Reviewing a Minibinder Against a Bacterial Methylated-DNA--Protein-Cysteine Methyltransferase

The target is methylated-DNA--protein-cysteine methyltransferase from Bacteria, a DNA repair enzyme that takes alkyl groups off damaged DNA and onto one of its own cysteines. The sequence used here may be one domain of it.

Target sequence: MYNARKEVFTMKYTTPFGPIWLAASDKGITEVAFEPLPESENNVLLQQASRQLSEYFAGTRRHFELPLDYQGTAFQEAAWQGLLTIPYGTTWNYQELATAIGRPKAIRAVGQANRRNPLAILIPCHRVIGKNGKMTGYGGPSEAGLRFKEQLLALERQSRQSS

The binder is a 63-residue minibinder with three strands followed by a helix.

Starting binder sequence: MARVKVFGNQLIVSMNGEEATLNYKPEYSKLRLRLIDYAFKKTLSEEELKELKEAIIKAFKEQ

The predicted pose of the binder on its target:
Amino acid sequence: MYNARKEVFTMKYTTPFGPIWLAASDKGITEVAFEPLPESENNVLLQQASRQLSEYFAGTRRHFELPLDYQGTAFQEAAWQGLLTIPYGTTWNYQELATAIGRPKAIRAVGQANRRNPLAILIPCHRVIGKNGKMTGYGGPSEAGLRFKEQLLALERQSRQSS
Amino acid sequence: MARVKVFGNQLIVSMNGEEATLNYKPEYSKLRLRLIDYAFKKTLSEEELKELKEAIIKAFKEQ
Repeated sequence: MYNARKEVFTMKYTTPFGPIWLAASDKGITEVAFEPLPESENNVLLQQASRQLSEYFAGTRRHFELPLDYQGTAFQEAAWQGLLTIPYGTTWNYQELATAIGRPKAIRAVGQANRRNPLAILIPCHRVIGKNGKMTGYGGPSEAGLRFKEQLLALERQSRQSS
Repeated sequence: MARVKVFGNQLIVSMNGEEATLNYKPEYSKLRLRLIDYAFKKTLSEEELKELKEAIIKAFKEQ
């Protein structure tokens, strides 16, 4: 009997704004990291993600056609689902995200869920900004994380205007 | 005009050049419809929104 061991597939992907590392399971993409992941074999899903990321950074892809294998609390998943509906090249503030998911008083909680997004870029946490246009970086308000989010949003806005 | 595609746990919906990605899981059905209203209300008419929502419901029945 074959034991279906849980394997994690990984690959490095170099964006124009710096490297990222992707992980996948049998079910879908599980992680987008900004630090190296343990090396492992690539797979068909990661190859598909790599091609779609190349199209995204070239400005020709506006959404990802990939299975996503994320897991969180019901609230976190609702917030991440709200992020996925924000149109390419636009932004919502945290109040708008909270209202959109039916939790208009949960502004700080959607901010925390946004920071805990396991699939940066693929779940577009860069499309949510604070009231005064302030953004938070991945894993907190680091300068590099904030710069990366700003670069993603600028790319999307420029591509939308060119269309 | 409404287009609905399924990719694992994702549902990609489009109409009139506007696109959004939604979670496909059945337990989020009310959330999906709420998000469609919120995301598309400025760009789609009420009739277009109804058409899009019906396409989404049909996609779930066909799975």

The structures here are computed, and so is every verdict on a sequence change, which is inferred from how a structure prediction model rates the interface; nothing is measured.

The site on the target has two parts. One is a loop, H63 to Y70, mixing charged E65 with greasy F64, L66, P67 and L68. The other is a helical surface running from A74 to T85 and from E96 to I101, with W92 at its edge. In the starting model, the binder's strands cover the loop: K5 forms a salt bridge with E65, F7 and I12 lie against E65, and Q10 hydrogen-bonds to the loop backbone. The binder's helix covers the target's helices through L31, R34, L35 and Y38. Between them, N23 bonds to Y70 and Y28 to E77. Each candidate below is compared with the template, meaning the best design so far.

1. The first candidate carries E19D, on strand 3, and L35N, on the helix. If I had to sum up E19D/L35N in a word, it'd be worse, and by a wide margin in the predictions. In the template, E19 hydrogen-bonds to the target's H63, while L35 nestles among Q81, G82, T85 and A100. In the candidate, neither new side chain is placed with confidence. A likely factor is that N35 puts a polar amide where a greasy side chain had been, but the two swaps are not separated. The starting design stays as the template.

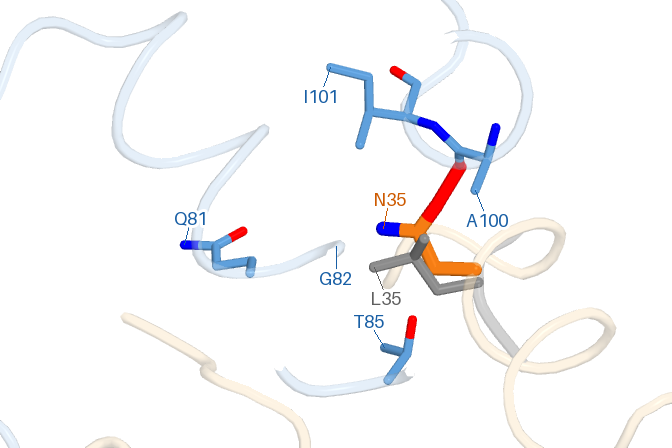
Close-up of L35N, with the old side chain in gray, the new one in orange and target residues Q81, G82, T85, A100 and I101 in blue. In every panel, a dashed line is a polar contact in that particular model; the discussion ignores those that don't recur across predictions.

2. The next candidate makes a single swap on strand 1, F7Y. Relative to the template, F7Y is not predicted to alter the association with the target. F7 lies against the target's E65; Y7 does the same and adds a hydrogen bond to it. The tyrosine keeps the aromatic ring, which probably explains why it is tolerated, though the extra bond brings no visible gain. The template is unchanged.

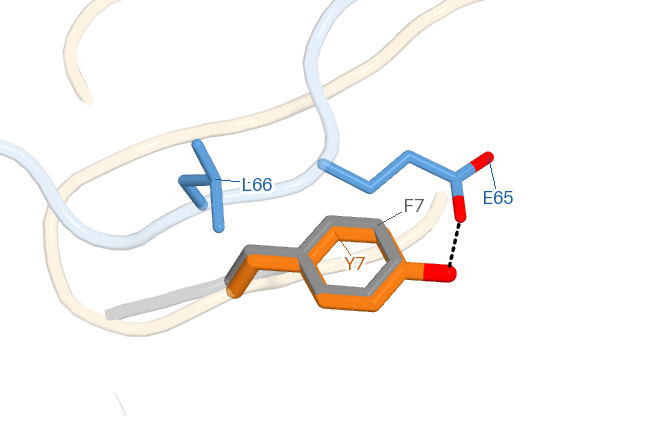
Close-up of F7Y beside target residues E65 and L66.

3. This candidate enlarges two tyrosines: Y28W in the loop before the helix and Y38W on the helix. Binding affinity following Y28W/Y38W is predicted to turn out much lower. Y28 hydrogen-bonds to the target's E77, and Y38 sits against W92, E96, T99 and A100. The model settles on no reliable position for either tryptophan. Their extra bulk may not fit, but the pair cannot say which position is at fault. The template stays.

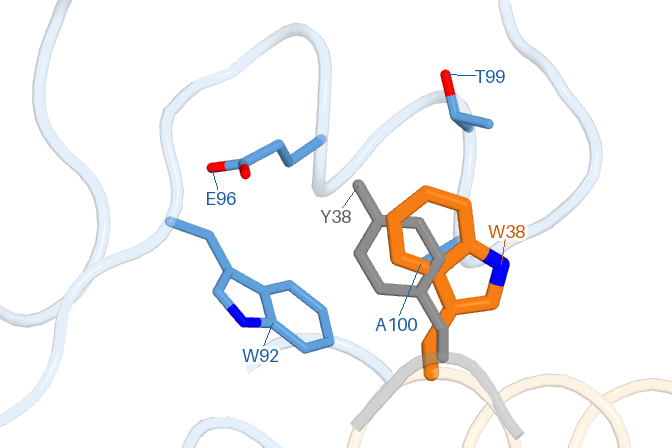
Close-up of Y38W beside target residues W92, E96, T99 and A100.

4. Here F7L on strand 1 is joined by G8T in the adjoining loop. As a result of F7L/G8T, predicted affinity decreases sharply. The contacts do not explain it: L7 still touches the target's E65, T8 makes fuller contact with P67 than G8 did, K5 now also lies against E65, and L35 reaches I101. F7L gives up an aromatic ring and G8T adds bulk at a glycine; either could be the cause. The template stays.

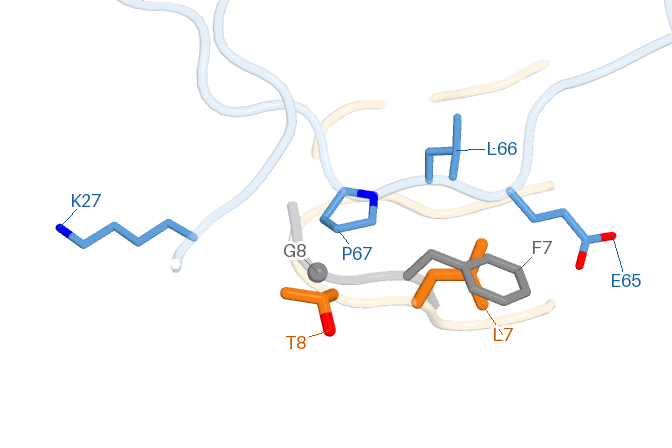
Close-up of F7L and G8T beside target residues K27, E65, L66 and P67.

5. One swap on the helix, Y38F, removes a single hydroxyl. Relative to the template, Y38F is predicted to make the interaction with the target weaker. Y38 and F38 touch the same four target residues, W92, E96, T99 and A100, so the contact list shows no difference. The inference left is that the polar hydroxyl itself matters here. The template stays.

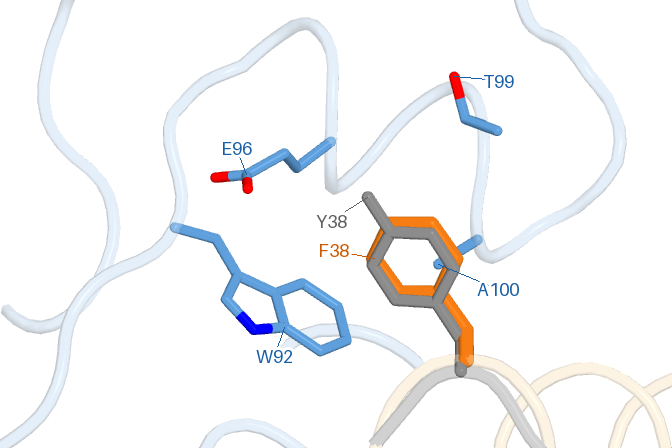
Close-up of Y38F beside target residues W92, E96, T99 and A100.

6. On strand 3, this candidate makes the small swap A20S. If I had to sum up A20S in a word, it'd be worse, with a large predicted drop. A20 rests against the target's T85, but S20 has only marginal contact there. Farther along, Q10 loses its hydrogen bond to the backbone of L66. The added polar hydroxyl probably suits this snug spot less well than a plain methyl group. The template stays.

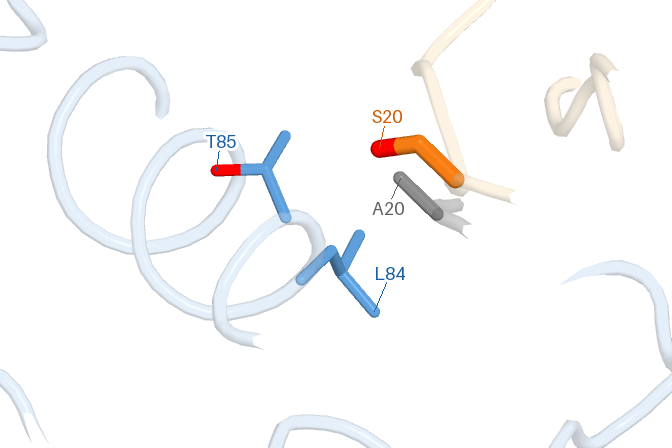
Close-up of A20S beside target residues L84 and T85.

7. Two helix positions change together, L31M and R34M. Relative to the template, L31M/R34M is predicted to weaken the association with the target greatly. L31 fills a space between the target's A78, Q81 and I101, and R34 lies along A100, I101 and G102. Neither methionine is confidently placed. R34M also removes a positive charge, a possible contributor, but the swaps come as a pair and share the blame. The template stays.

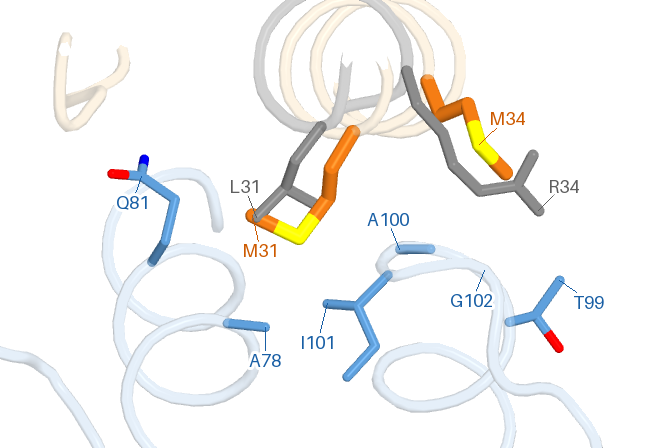
Close-up of L31M and R34M beside target residues A78, Q81, T99, A100, I101 and G102.

8. This candidate puts a large aromatic on strand 2 with Q10W. Binding affinity following Q10W is predicted to turn out lower. Q10 hydrogen-bonds to the backbone of the target's F64 and L66 and touches L68. W10 keeps only the L66 bond, while spreading over F64, L68 and L84. Elsewhere, E18 gains a salt bridge with R160 and L35 reaches I101. More contact does not help here, perhaps because the bulky ring replaces a compact polar amide. The template stays.

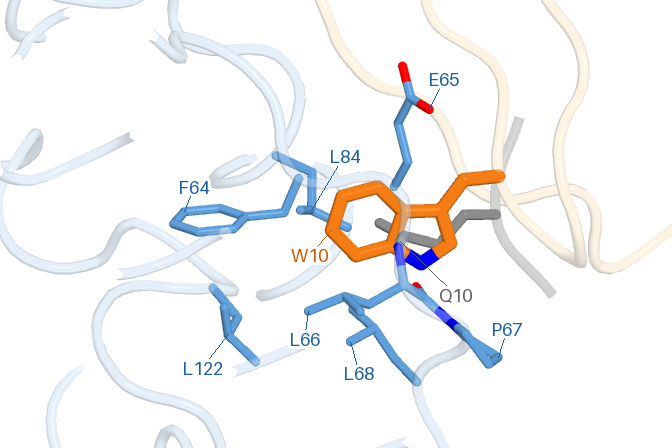
Close-up of Q10W beside target residues F64, E65, L66, P67, L68, L84 and L122.

9. E19D on strand 3 appears again, now with L31W on the helix. As a result of E19D/L31W, predicted affinity decreases sharply. The template's E19 bonds to the target's H63, and L31 sits among A78, Q81 and I101. Neither replacement has a dependable position in the model. Tryptophan is much larger than leucine and may be too big for that space, though E19D could contribute too. The template stays.

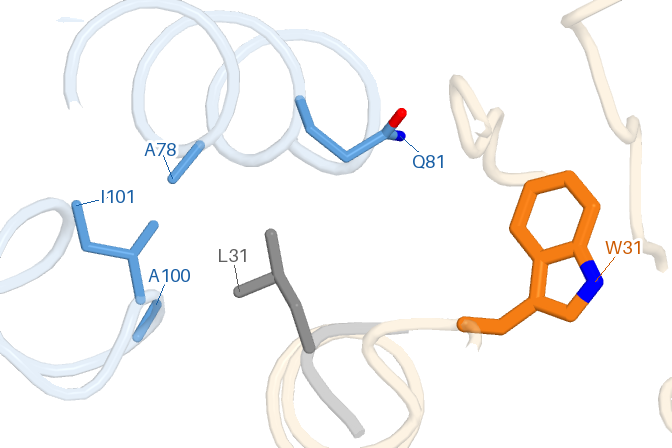
Close-up of L31W, with the variant laid onto the earlier design's pose, beside target residues A78, Q81, A100 and I101.

10. F7Y on strand 1 returns, paired with E19P on strand 3. Relative to the template, F7Y/E19P is predicted to make the interaction with the target stronger. Y7 again lies against the target's E65 and hydrogen-bonds to it. P19 gives up E19's hydrogen bond to H63 but still rests against that residue, and neighboring E18 gains a salt bridge with R62. Since F7Y alone is neutral, the gain seems to need E19P, by itself or in combination; proline's rigid, nonpolar ring may suit the face of H63. Both swaps carry forward into the new template.

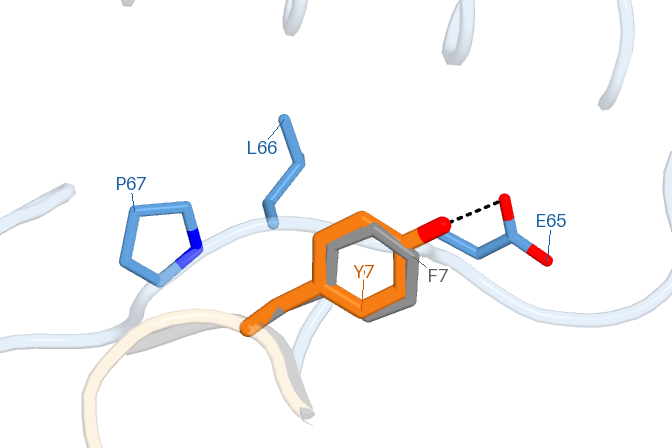
Close-up of F7Y beside target residues E65, L66 and P67.

11. Y38F is tried again, now in the F7Y/E19P template. If I had to sum up Y38F in a word, it'd be worse, and the predicted loss is large. F38 keeps W92, T99 and A100 on the target but loses E96. R34 gains a hydrogen bond to the backbone of A100, while E18 loses its salt bridge with R62 and T21 its backbone-to-backbone hydrogen bond with L84. The missing hydroxyl is again the likeliest root. The F7Y/E19P template stays.

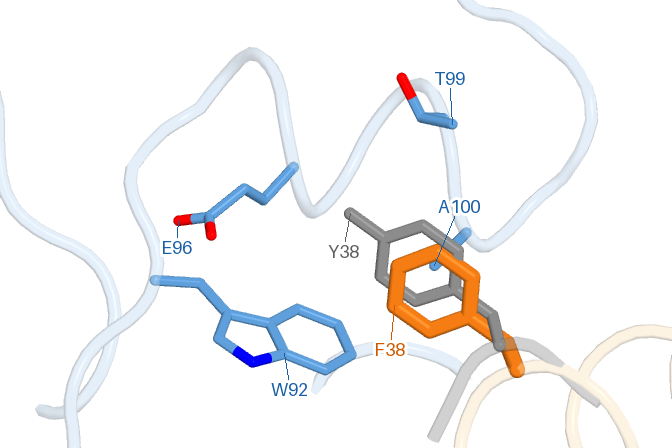
Close-up of Y38F in the F7Y/E19P background, beside target residues W92, E96, T99 and A100.

12. Two strand 3 swaps come together, E18N and L22F. Relative to the template, E18N/L22F is predicted to weaken the association with the target greatly. E18 pairs with the target's R62 and touches P87; N18 has no lasting contact. F22 settles against T85, which L22 only grazes, while A20 loses T85, I12 loses H63 and T21 loses its backbone bond with L84. The larger F22 may be crowding its neighbors, but E18N is not ruled out. The template stays.

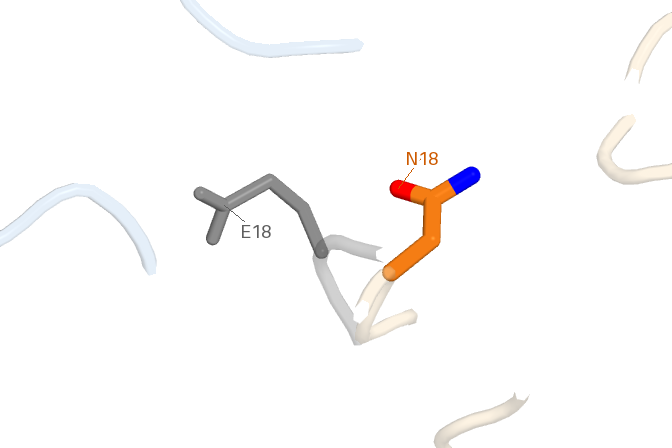
Close-up of E18N, with the old binder laid onto the new pose and no target residue close enough to be drawn.

13. The next swap, R32S, is on the helix. Binding affinity following R32S is predicted to turn out higher. R32 has no steady contact with the target, and S32 merely grazes Q81. Other changes are mixed: Y7 reaches L66, R34 bonds to the backbone of A100 and A39 meets W92, while Y7's bond to E65, I12's contact with H63 and E18's salt bridge with R62 disappear. The contacts do not clearly explain the gain; a smaller, uncharged side chain may simply sit more easily here. R32S joins F7Y and E19P in the new template.

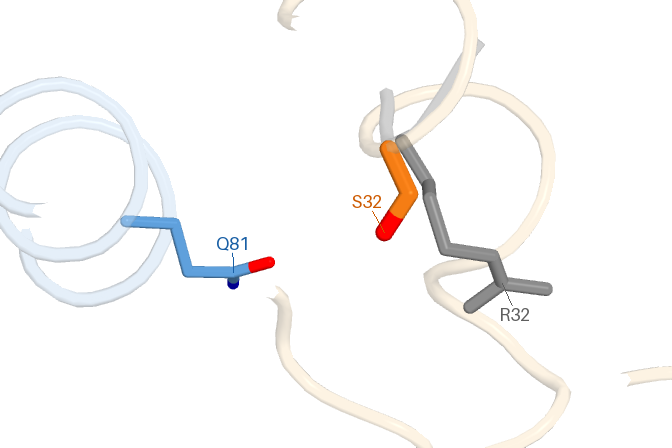
Close-up of R32S beside target residue Q81.

14. This candidate exchanges one positive side chain for another on strand 1, K5R. As a result of K5R, predicted affinity holds. K5 forms a salt bridge with the target's E65, and R5 forms one too. Keeping the positive charge opposite E65 is the likely reason nothing shifts. The F7Y/E19P/R32S template stays.

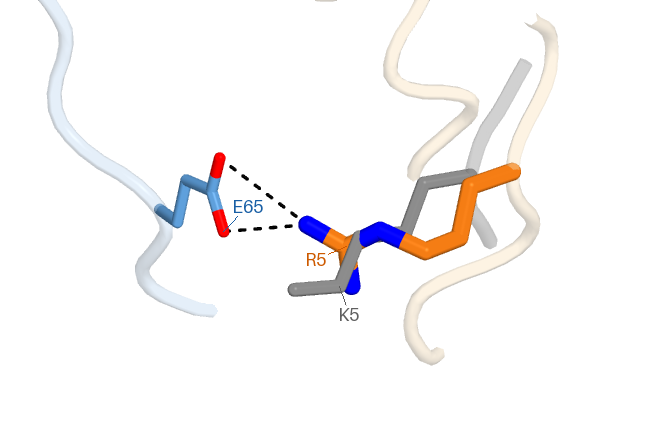
Close-up of K5R beside target residue E65.

15. L35I and Y38F, both on the helix, are combined. Relative to the template, L35I/Y38F is predicted to make the interaction with the target weaker. I35 keeps Q81, G82, T85 and I101 but loses A100; F38 keeps all of Y38's contacts. Farther off, N9 loses its bond to the backbone of L68, R34 its bond to the backbone of A100, and L31 its contact with Q81. The absent Y38 hydroxyl fits the earlier results, but the share due to L35I is unknown. The template stays.

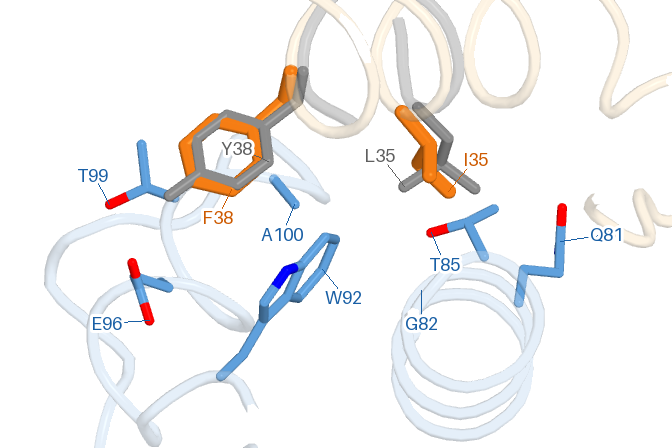
Close-up of L35I and Y38F beside target residues Q81, G82, T85, W92, E96, T99 and A100.

16. The last candidate pairs N23I on strand 3 with Y28P in the loop before the helix. If I had to sum up N23I/Y28P in a word, it'd be worse, by a large predicted margin. N23 hydrogen-bonds to the target's Y70, Y28 bonds to E77, and both touch Q81. I23 and P28 hold no steady contact. New contacts from A20 to H63, T21 to T85 and L22 to L84 do not make up for this. Neither new side chain can hydrogen-bond, a probable cause, though the swaps are not separated. The template stays.

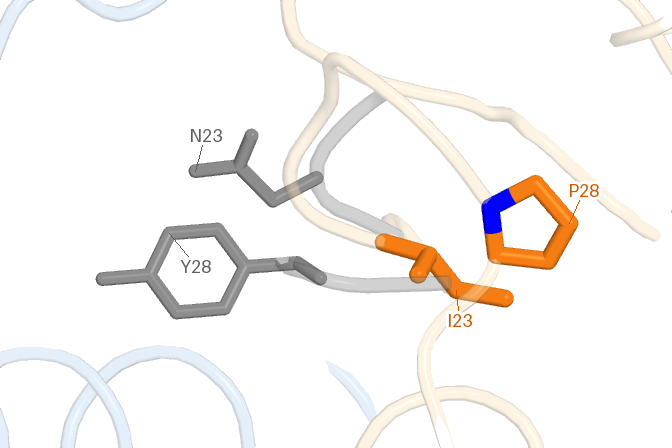
Close-up of N23I and Y28P, with the old binder laid onto the new pose and no target residue close enough to be drawn.

The best design overall is therefore the start plus F7Y, E19P and R32S, and it is predicted to bind far better than the start.

Final binder sequence: MARVKVYGNQLIVSMNGEPATLNYKPEYSKLSLRLIDYAFKKTLSEEELKELKEAIIKAFKEQ

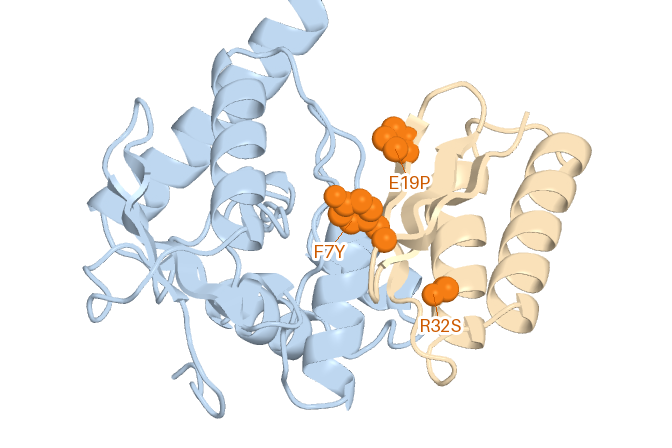
The whole final complex, with the target in pale blue, the binder in pale orange and the side chains that differ from the start as orange spheres.

What this target wants, as far as the predictions go, is a binder that treats its two surfaces differently. Against the loop, they favor a positive charge at position 5 facing E65, with lysine and arginine equally good, and an aromatic at position 7, where tyrosine and phenylalanine look interchangeable; the one leucine tried there came with G8T. Position 10 favors glutamine over tryptophan, although in the final model it only touches L68, so its hydrogen bonds may not be the whole story.

On strand 3, the predictions favor a small, nonpolar alanine at position 20, beside T85. Proline at 19 is part of a gain, while aspartate there appears only in losing pairs. N23 and Y28 are best kept as side chains that can bond to Y70 and E77, though they are tested only together.

Against the target's helices, position 38 gives the clearest lesson: keep tyrosine, because phenylalanine loses each time, twice as the only change. Leucine is the safest choice at 31 and 35, where every alternative loses, though always alongside another swap; the same doubt covers replacing R34. Serine at 32 is favored over arginine for reasons the contacts leave open. Above all, avoid judging a swap by added contact alone, since Q10W gains plenty and is still predicted to bind less well.